# Reading an antibody interface with the ParE toxin

The target was ParE, the toxin of the bacterial parDE type II toxin-antitoxin system: MSCWTVRLTDRAAQDVEDILDWTLEQFGPLQLESYTDVINDALEALNAGPQLIDVRWRPELGDDVATLHVARHGRKGRHQLVFRVDETACLIEILRVLHDSMDLQRHLDS

The starting binder was an antibody Fv, made of heavy-chain and light-chain variable domains: VH: EVQLVQSGAEVKKPGSSVKVSCKASGYTFRSRIISWVRQAPGQGLEWMGVIGLSIGFINYAQKFQGRVTITADESTSTAYMELSSLRSEDTAVYYCARASREIPGAFKYWGQGTLVTVSS VL: NFMLTQPHSVSESPGKTVTISCTRSSGDIELDSVQWYQQRPGSAPTTVIYENNKRPSGVPDRFSGSIDSSSNSASLTISGLKTEDEADYYCQSGDFLSDVQVFGGGTKLTVL

Backbone model:
């Protein structure tokens, strides 16, 4: 049984809301439904802890910072979960959800 | 009601640049997404690109990549589209357009259009 | 990216029904909603169909839309054709992975 708790910061929750609003407005409700599932599946994967094969550790972004791209297992997507791991608290805190074309350093400092 | 008001018509020489503005007004502040669409005389609609301020994202149609720059100024609620290295086939009406959650997937709001004429 | 292909022109008599096709060259047309626009000369386009088959408020119910997944195409159908329906019609859909929007080439509808 995993001890891990996955929690979105207020900023990450806003990122998700903005991404889904964009998806709805630009591509319609079926793409919104599909992409909501893609993002949720990536978040749920982190419930098993940060030692997933497709997690990429990012020491240049900060201590214990990593990313997980939402396009997993043949799913389509263009976003990354940016998260911090607190091993003592058994906590994964989602700091941002950003498009994979974005400069992560610039957008984390906001 | 959301309104999109564009800058006036322009006449340009080949090889120069044009910058068209699109000022948004109204009580709908939830979306800061502006797309640009052009239409050459007697021709169809052609999507050029989009800026999404809330997600920090800009994208362009491949045809215009390298020649188009889309920017926005949140303080004035104004988006800009700049097209460089103009040629005669860039003569067109340029529209800004916004989507709406009331009719998802569609461009509900359109500017009045800006005629850009490229001639020697 | 993909292309949306429409017939260049269609014509039909008042009171009859016309169907304008819109074929997507790649990707699943069902996943990315198809919109239809009407454009009269000198005016910006207006939406007549969104989400494949829905009408915005104020659009008459003689305008309808459909999807055929087997041919990867959408259709705009205008029944009870009126002379005021004479216009250019465009389909539009998105490409989610490349974050672009695509318009069809447009169809000129003539009402004889």
């Amino acid at each position: 049984m995993s001890c891990w708790t996955v929690r979105l910061t207020d900023r990450a929750a806003q990122d998700v809301e903005d991404i889904l609003d964009w998806t709805l407005e630009q591509f319609g409700p079926l793409q919104l439904e599909s992409y909501t599932d893609v993002i949720n599946d990536a978040l749920e994967a982190l419930n098993a802890g940060p030692q997933l094969i497709d997690v990429r550790w990012r020491p240049e972004l900060g201590d214990d910072v990593a990313t997980l791209h939402v396009a997993r297992h043949g799913r389509k997507g263009r976003h990354q979960l940016v998260f911090r791991v607190d091993e003592t608290a058994c906590l994964i805190e989602i700091l941002r959800v950003l498009h994979d074309s974005m400069d992560l350093q610039r957008h984390l400092d906001s | 009601e959301v309104q999109l008001v564009q800058s006036g018509a322009e006449v340009k020489k080949p090889g120069s640049s044009v910058k068209v503005s699109c000022k948004a007004s109204g009580y709908t502040f939830r979306s800061r997404i502006i797309s640009w669409v052009r239409q050459a005389p007697g021709q169809g609609l052609e999507w050029m690109g989009v800026i999404g301020l809330s997600i920090g994202f800009i994208n362009y149609a491949q045809k215009f990549q390298g020649r188009v720059t889309i920017t926005a100024d949140e303080s004035t609620s104004t988006a800009y589209m700049e097209l460089s290295s103009l040629r005669s086939e860039d003569t067109a009406v340029y529209y800004c357009a916004r989507a709406s959650r009331e009719i998802p997937g569609a461009f509900k709001y359109w500017g009045q259009g800006t005629l850009v004429t490229v001639s020697s | 990216n993909f292309m949306l292909t429409q017939p260049h022109s269609v014509s039909e008599s008042p009171g009859k029904t016309v169907t304008i096709s819109c074929t997507r060259s790649s990707g699943d047309i069902e996943l990315d909603s198809v919109q239809w626009y009407q454009q009269r000369p000198g005016s910006a386009p207006t939406t007549v169909i969104y989400e494949n088959n829905k009408r915005p408020s104020g659009v008459p119910d003689r305008f309808s839309g459909s999807i055929d997944s087997s041919s990867n195409s959408a259709s705009l159908t205008i029944s009870g054709l009126k002379t005021e329906d004479e216009a250019d019609y465009y389909c539009q859909s998105g490409d989610f992975l490349s974050d672009v929007q695509v318009f069809g080439g447009g169809t000129k509808l003539t009402v004889l």

Residues are numbered sequentially along each chain, not by an antibody scheme. The site centred on a largely helical stretch of the target, from D18 to Y35. Its acidic D18, D21 and E25 and aromatic W22 faced the heavy-chain loops. The light-chain loops met target Q26, F27, P29, Q31 and Y35 and reached across to K76 and R78, while both chains touched target H99.

All structures and outcomes here were computed, and none was confirmed by experiment. Each variant was made from, and compared with, the best one so far, called the working design.

## 1. Heavy-chain S31R

Heavy-chain S31, in CDR-H1, had no steady contact with the target. With arginine in its place, the modelled interface deteriorated. R31 formed a salt bridge with target D21, but light-chain backbone hydrogen bonds to target F27 and R78 disappeared as another formed to Q31. The new charge pair may not have repaid that rearrangement.

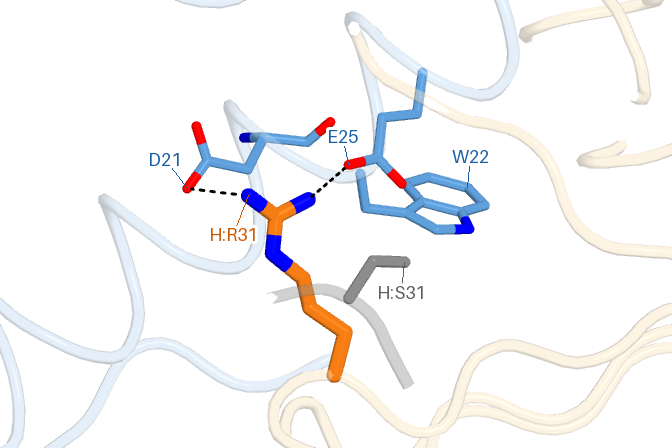
Heavy-chain S31R, with the old side chain in gray, the new one in orange, and target D21, W22 and E25 in blue. Each close-up shows one of several predicted models, with close polar atoms joined by dashes; some don't hold up in repeat predictions, and the text doesn't count them.

## 2. Heavy-chain R101Y

In CDR-H3, heavy-chain R101 made a salt bridge with target D21 and rested against E25. Tyrosine was predicted to weaken binding. It hydrogen-bonded to both acids and touched target L24, which suggests that these contacts could not replace a positive charge beside an acidic patch.

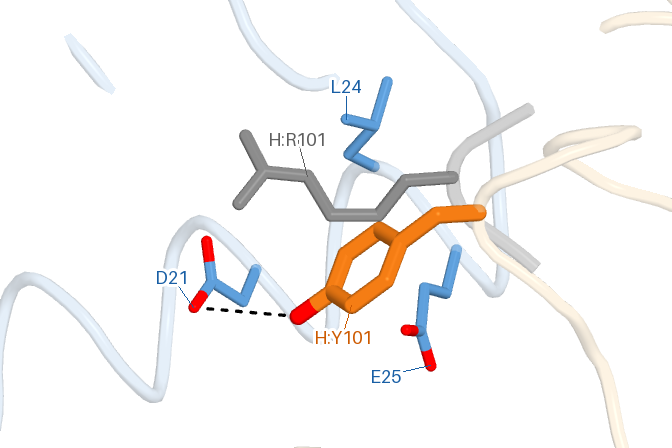
Heavy-chain R101Y beside target D21, L24 and E25.

## 3. Light-chain S33F

Light-chain S33, in CDR-L1, shared a backbone-to-backbone hydrogen bond with target F27. Phenylalanine here was predicted to be damaging. The ring lay against target G28, P29 and L30, and the backbone bond was lost. Its bulk may have shifted the loop unfavorably despite the added contact.

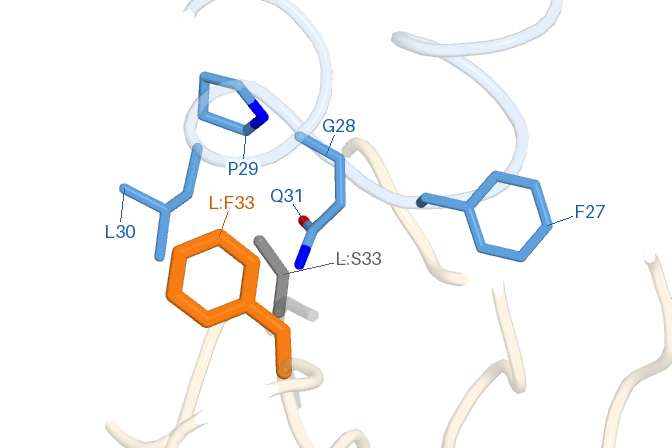
Light-chain S33F beside target F27, G28, P29 and L30.

## 4. Light-chain L31G

Light-chain L31, also in CDR-L1, only grazed target F27, L30 and Q31. Glycine was predicted to be tolerated, with no clear gain, and was not kept. Its backbone hydrogen-bonded to target Q31, while light-chain S33 lost its bond to target F27. The leucine side chain apparently contributed little.

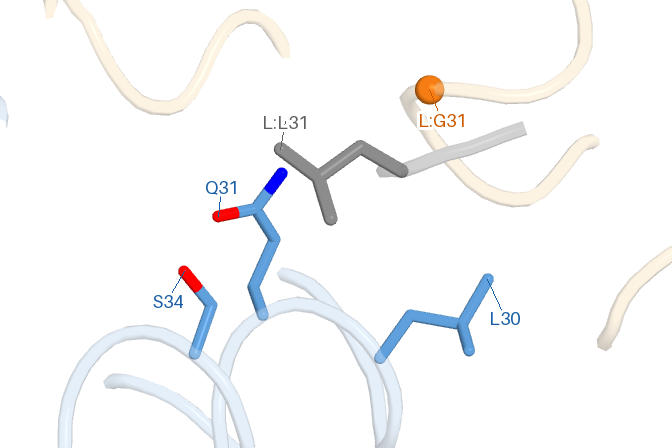
Light-chain L31G near target L30, Q31 and S34.

## 5. Heavy-chain F57S + light-chain Q101V

Heavy-chain F57, in CDR-H2, leaned on target W22 and H99, and light-chain Q101, in CDR-L3, hydrogen-bonded to the backbone of target Q26. Replacing both made the modelled interface deteriorate. Serine kept the ring's neighbors but offered less surface, and valine, whose side chain cannot hydrogen-bond, scarcely reached Q26. Either change could have been responsible.

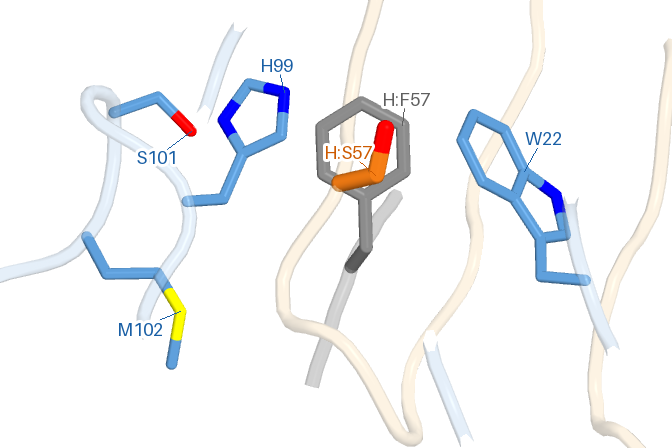
Heavy-chain F57S with target W22, H99, S101 and M102.

## 6. Light-chain S33R + L97F

This design changed light-chain S33, the backbone partner of target F27, and light-chain L97 in CDR-L3, which touched target K76 and made a backbone hydrogen bond with R78. The pair was predicted to weaken binding greatly. The complex could not be modelled reliably, so no contacts explain the loss.

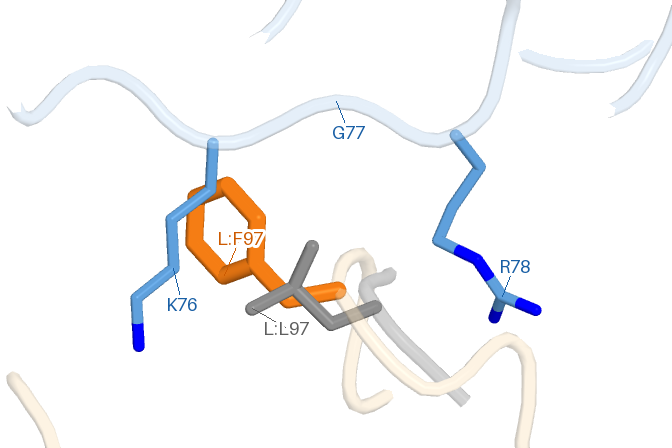
Light-chain L97F near target K76, G77 and R78.

## 7. Light-chain D32H + S33L

Adjacent light-chain residues D32 and S33 hydrogen-bonded to target Q31 and F27, respectively. Histidine and leucine together were predicted to be severely damaging. The binder's placement was again uncertain. Every larger residue tried at light-chain position 33 accompanied a loss, hinting at limited room, although only phenylalanine was tested alone.

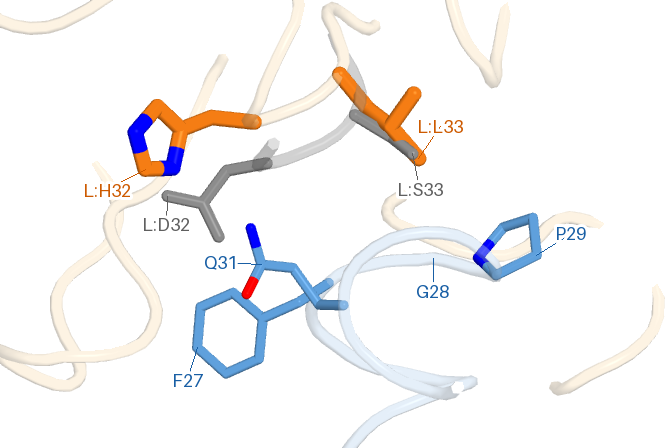
Light-chain D32H + S33L with target F27, G28, P29 and Q31.

## 8. Heavy-chain F57V

Valine replaced the heavy-chain F57 ring that sat against target W22 and H99. The modelled interface deteriorated. V57 still touched both residues, so the likely difference was the quality of packing: a short branched side chain covers aromatic neighbors less fully than a broad ring does.

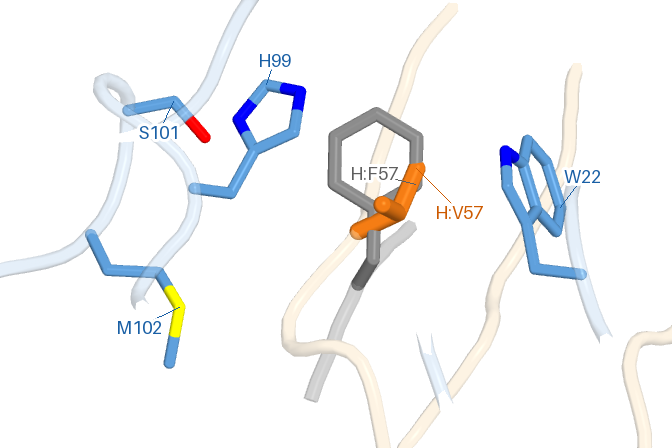
Heavy-chain F57V beside target W22 and H99.

## 9. Light-chain D32S

Light-chain D32 gave up its hydrogen bond partner's role at target Q31 to a serine. The modelled interface was essentially as good as before, and the starting sequence remained the working design. S32 only brushed target L30 and Q31, but light-chain G94 and F96 gained backbone hydrogen bonds with Q31, perhaps offsetting bonds lost here and elsewhere.

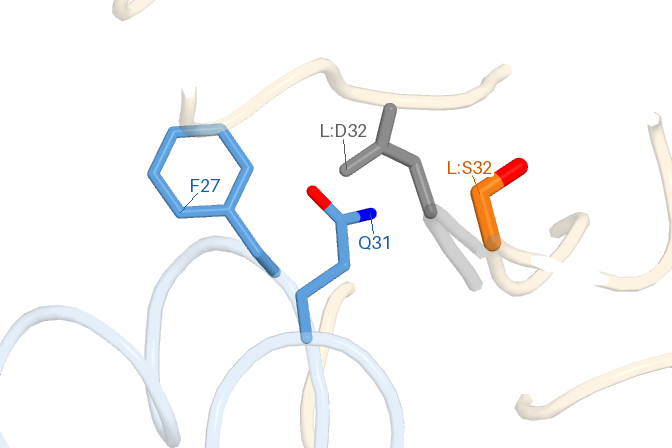
Light-chain D32S near target F27 and Q31.

## 10. Heavy-chain S35R + light-chain F96L

Heavy-chain S35, in CDR-H1, made no lasting target contact, whereas light-chain F96, in CDR-L3, nestled against target F27, Q31 and Y35. With both substituted, the modelled interface deteriorated sharply. No trustworthy arrangement emerged. Crowding by arginine and lost aromatic packing are both plausible, but this design could not separate them.

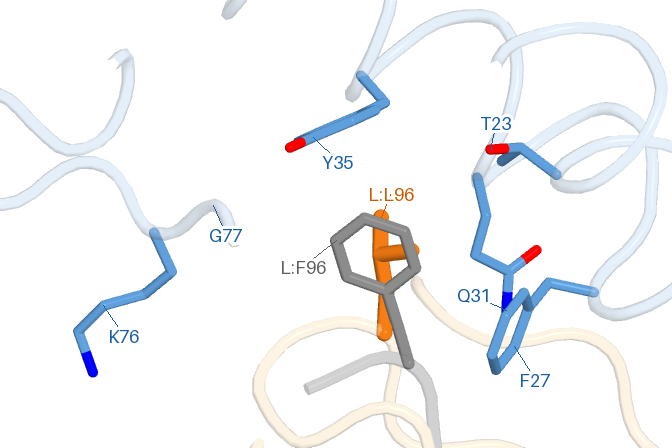
Light-chain F96L among target F27, Q31, Y35 and K76.

## 11. Heavy-chain G56D

Heavy-chain G56, in CDR-H2, had only a glancing contact with target M102. Aspartate was predicted to strengthen binding and entered the working design. D56 hydrogen-bonded to target H107, and light-chain D99 gained a hydrogen bond to target W22. The added side chain probably helped by reaching a polar partner that glycine could not.

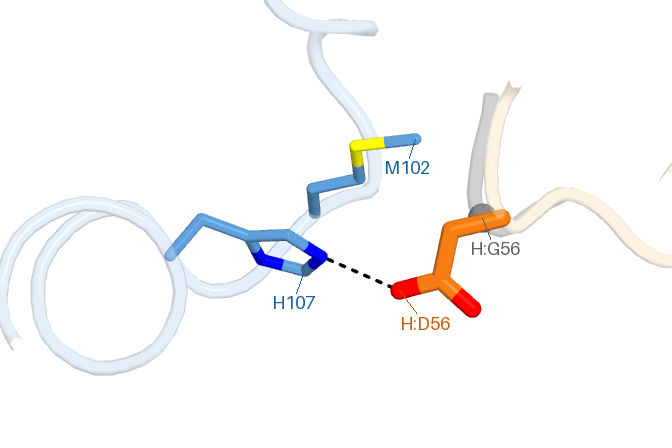
Heavy-chain G56D with target M102 and H107.

## 12. Light-chain Q101N

Light-chain Q101 held the backbone of target Q26 through a hydrogen bond. Asparagine, the same amide on a side chain one carbon shorter, was predicted to be damaging. N101 hardly touched Q26, much like valine in design 5. Reach therefore seemed to matter as well as polarity.

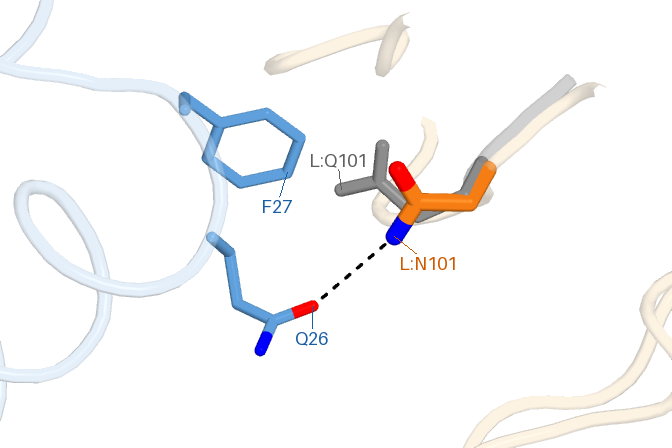
Light-chain Q101N beside target Q26 and F27.

## 13. Light-chain D99E

In CDR-L3, light-chain D99 hydrogen-bonded to target W22 and H99. Glutamate, the same charge on a side chain one carbon longer, was predicted to be advantageous and was carried forward. E99 lost the W22 bond but kept the H99 bond, formed a salt bridge with target R78, and lay against both R78 and H99. The extra length likely brought the charges together.

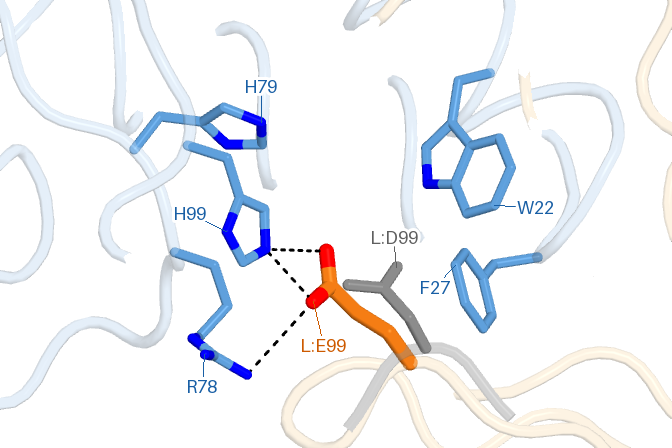
Light-chain D99E among target W22, R78 and H99.

## 14. Light-chain E99W

Tryptophan next replaced light-chain E99, the partner of target R78 and H99. Binding was predicted to weaken greatly, so glutamate stayed. The indole contacted target W22, F27, Y35, R78 and H79, but the salt bridge and the H99 hydrogen bond were gone. Broad contact was apparently a poor exchange for matched polar chemistry.

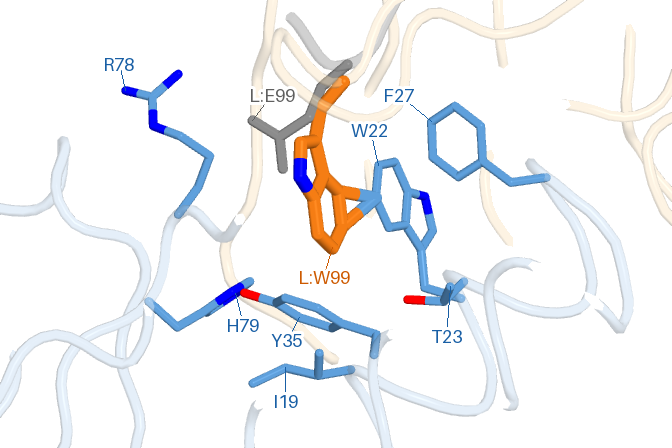
Light-chain E99W among target W22, F27, Y35, R78 and H79.

## 15. Heavy-chain S54T

Heavy-chain S54, in CDR-H2, just skimmed target D18. Threonine was predicted to be tolerated but offered no clear advantage and was not retained. It settled against D18, where an extra methyl group would probably gain little from a charged neighbor.

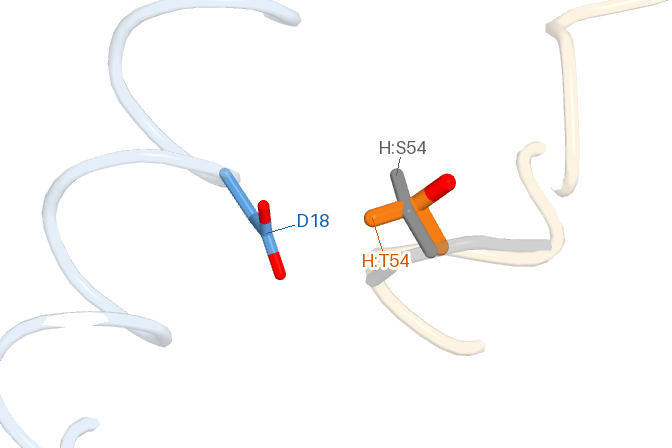
Heavy-chain S54T beside target D18.

## 16. Heavy-chain S31R + I33A

In CDR-H1, heavy-chain S31 still lacked a steady partner, while heavy-chain I33 touched target W22, E25 and Q26. With arginine and alanine, the modelled interface improved, and both were kept. R31 formed a salt bridge with target D18, A33 retained only the W22 contact, and heavy-chain R32 gained a salt bridge with target E25.

The smaller alanine may have let the loop settle against the acidic patch. However, S31R alone had been predicted to be damaging on an earlier background, and I33A was never tested alone, so neither can take the credit.

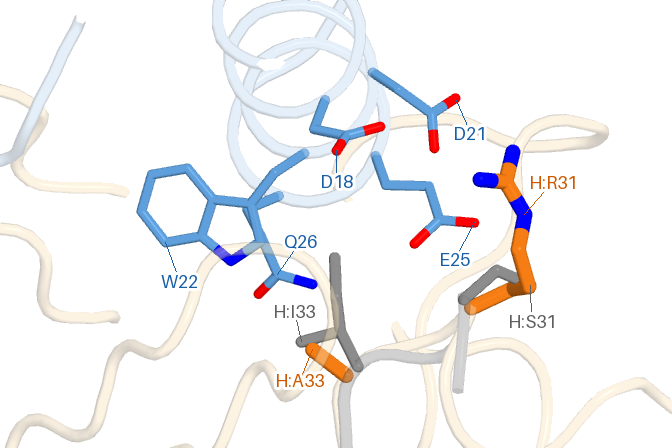
Heavy-chain S31R + I33A with target D18, D21, W22, E25 and Q26.

## What the target wants from a binder

The best design combined heavy-chain S31R + I33A + G56D with light-chain D99E. Its interface was modelled with confidence and was greatly improved over the start. Its sequence was: VH: EVQLVQSGAEVKKPGSSVKVSCKASGYTFRRRAISWVRQAPGQGLEWMGVIGLSIDFINYAQKFQGRVTITADESTSTAYMELSSLRSEDTAVYYCARASREIPGAFKYWGQGTLVTVSS VL: NFMLTQPHSVSESPGKTVTISCTRSSGDIELDSVQWYQQRPGSAPTTVIYENNKRPSGVPDRFSGSIDSSSNSASLTISGLKTEDEADYYCQSGDFLSEVQVFGGGTKLTVL

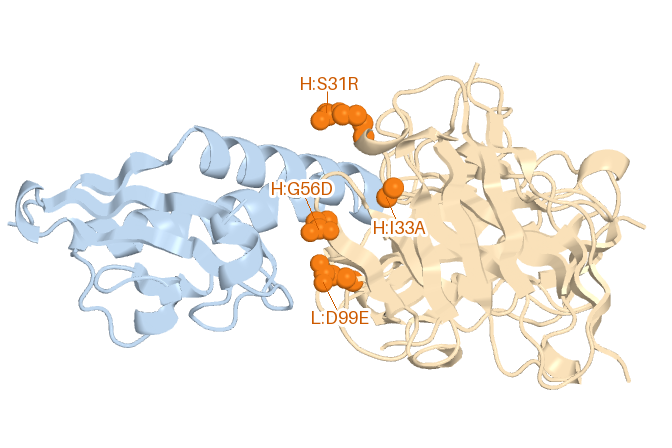
The whole final complex, with the target in pale blue, the binder in pale orange and side chains that differ from the start as orange spheres.

The predictions favor positive charge facing target D18, D21 and E25, supplied by heavy-chain R31, R32 and R101, with R31 favored only in the design that also carried A33. They favor an aromatic ring at heavy-chain 57 against target W22 and H99, and probably at light-chain 96 against target F27 and Y35, though that position was never changed alone.

Polar side chains appear to need suitable reach: aspartate at heavy-chain 56 for target H107, glutamate at light-chain 99 for target R78 and H99, and glutamine at light-chain 101 for the backbone of target Q26. Light-chain 31 and 32 and heavy-chain 54 look more forgiving.

The predictions argue against bulk at light-chain 33, against shortening heavy-chain F57 or light-chain Q101, and against trading the salt bridges of heavy-chain R101 or light-chain E99 for aromatic packing, even when the ring touches more of the target.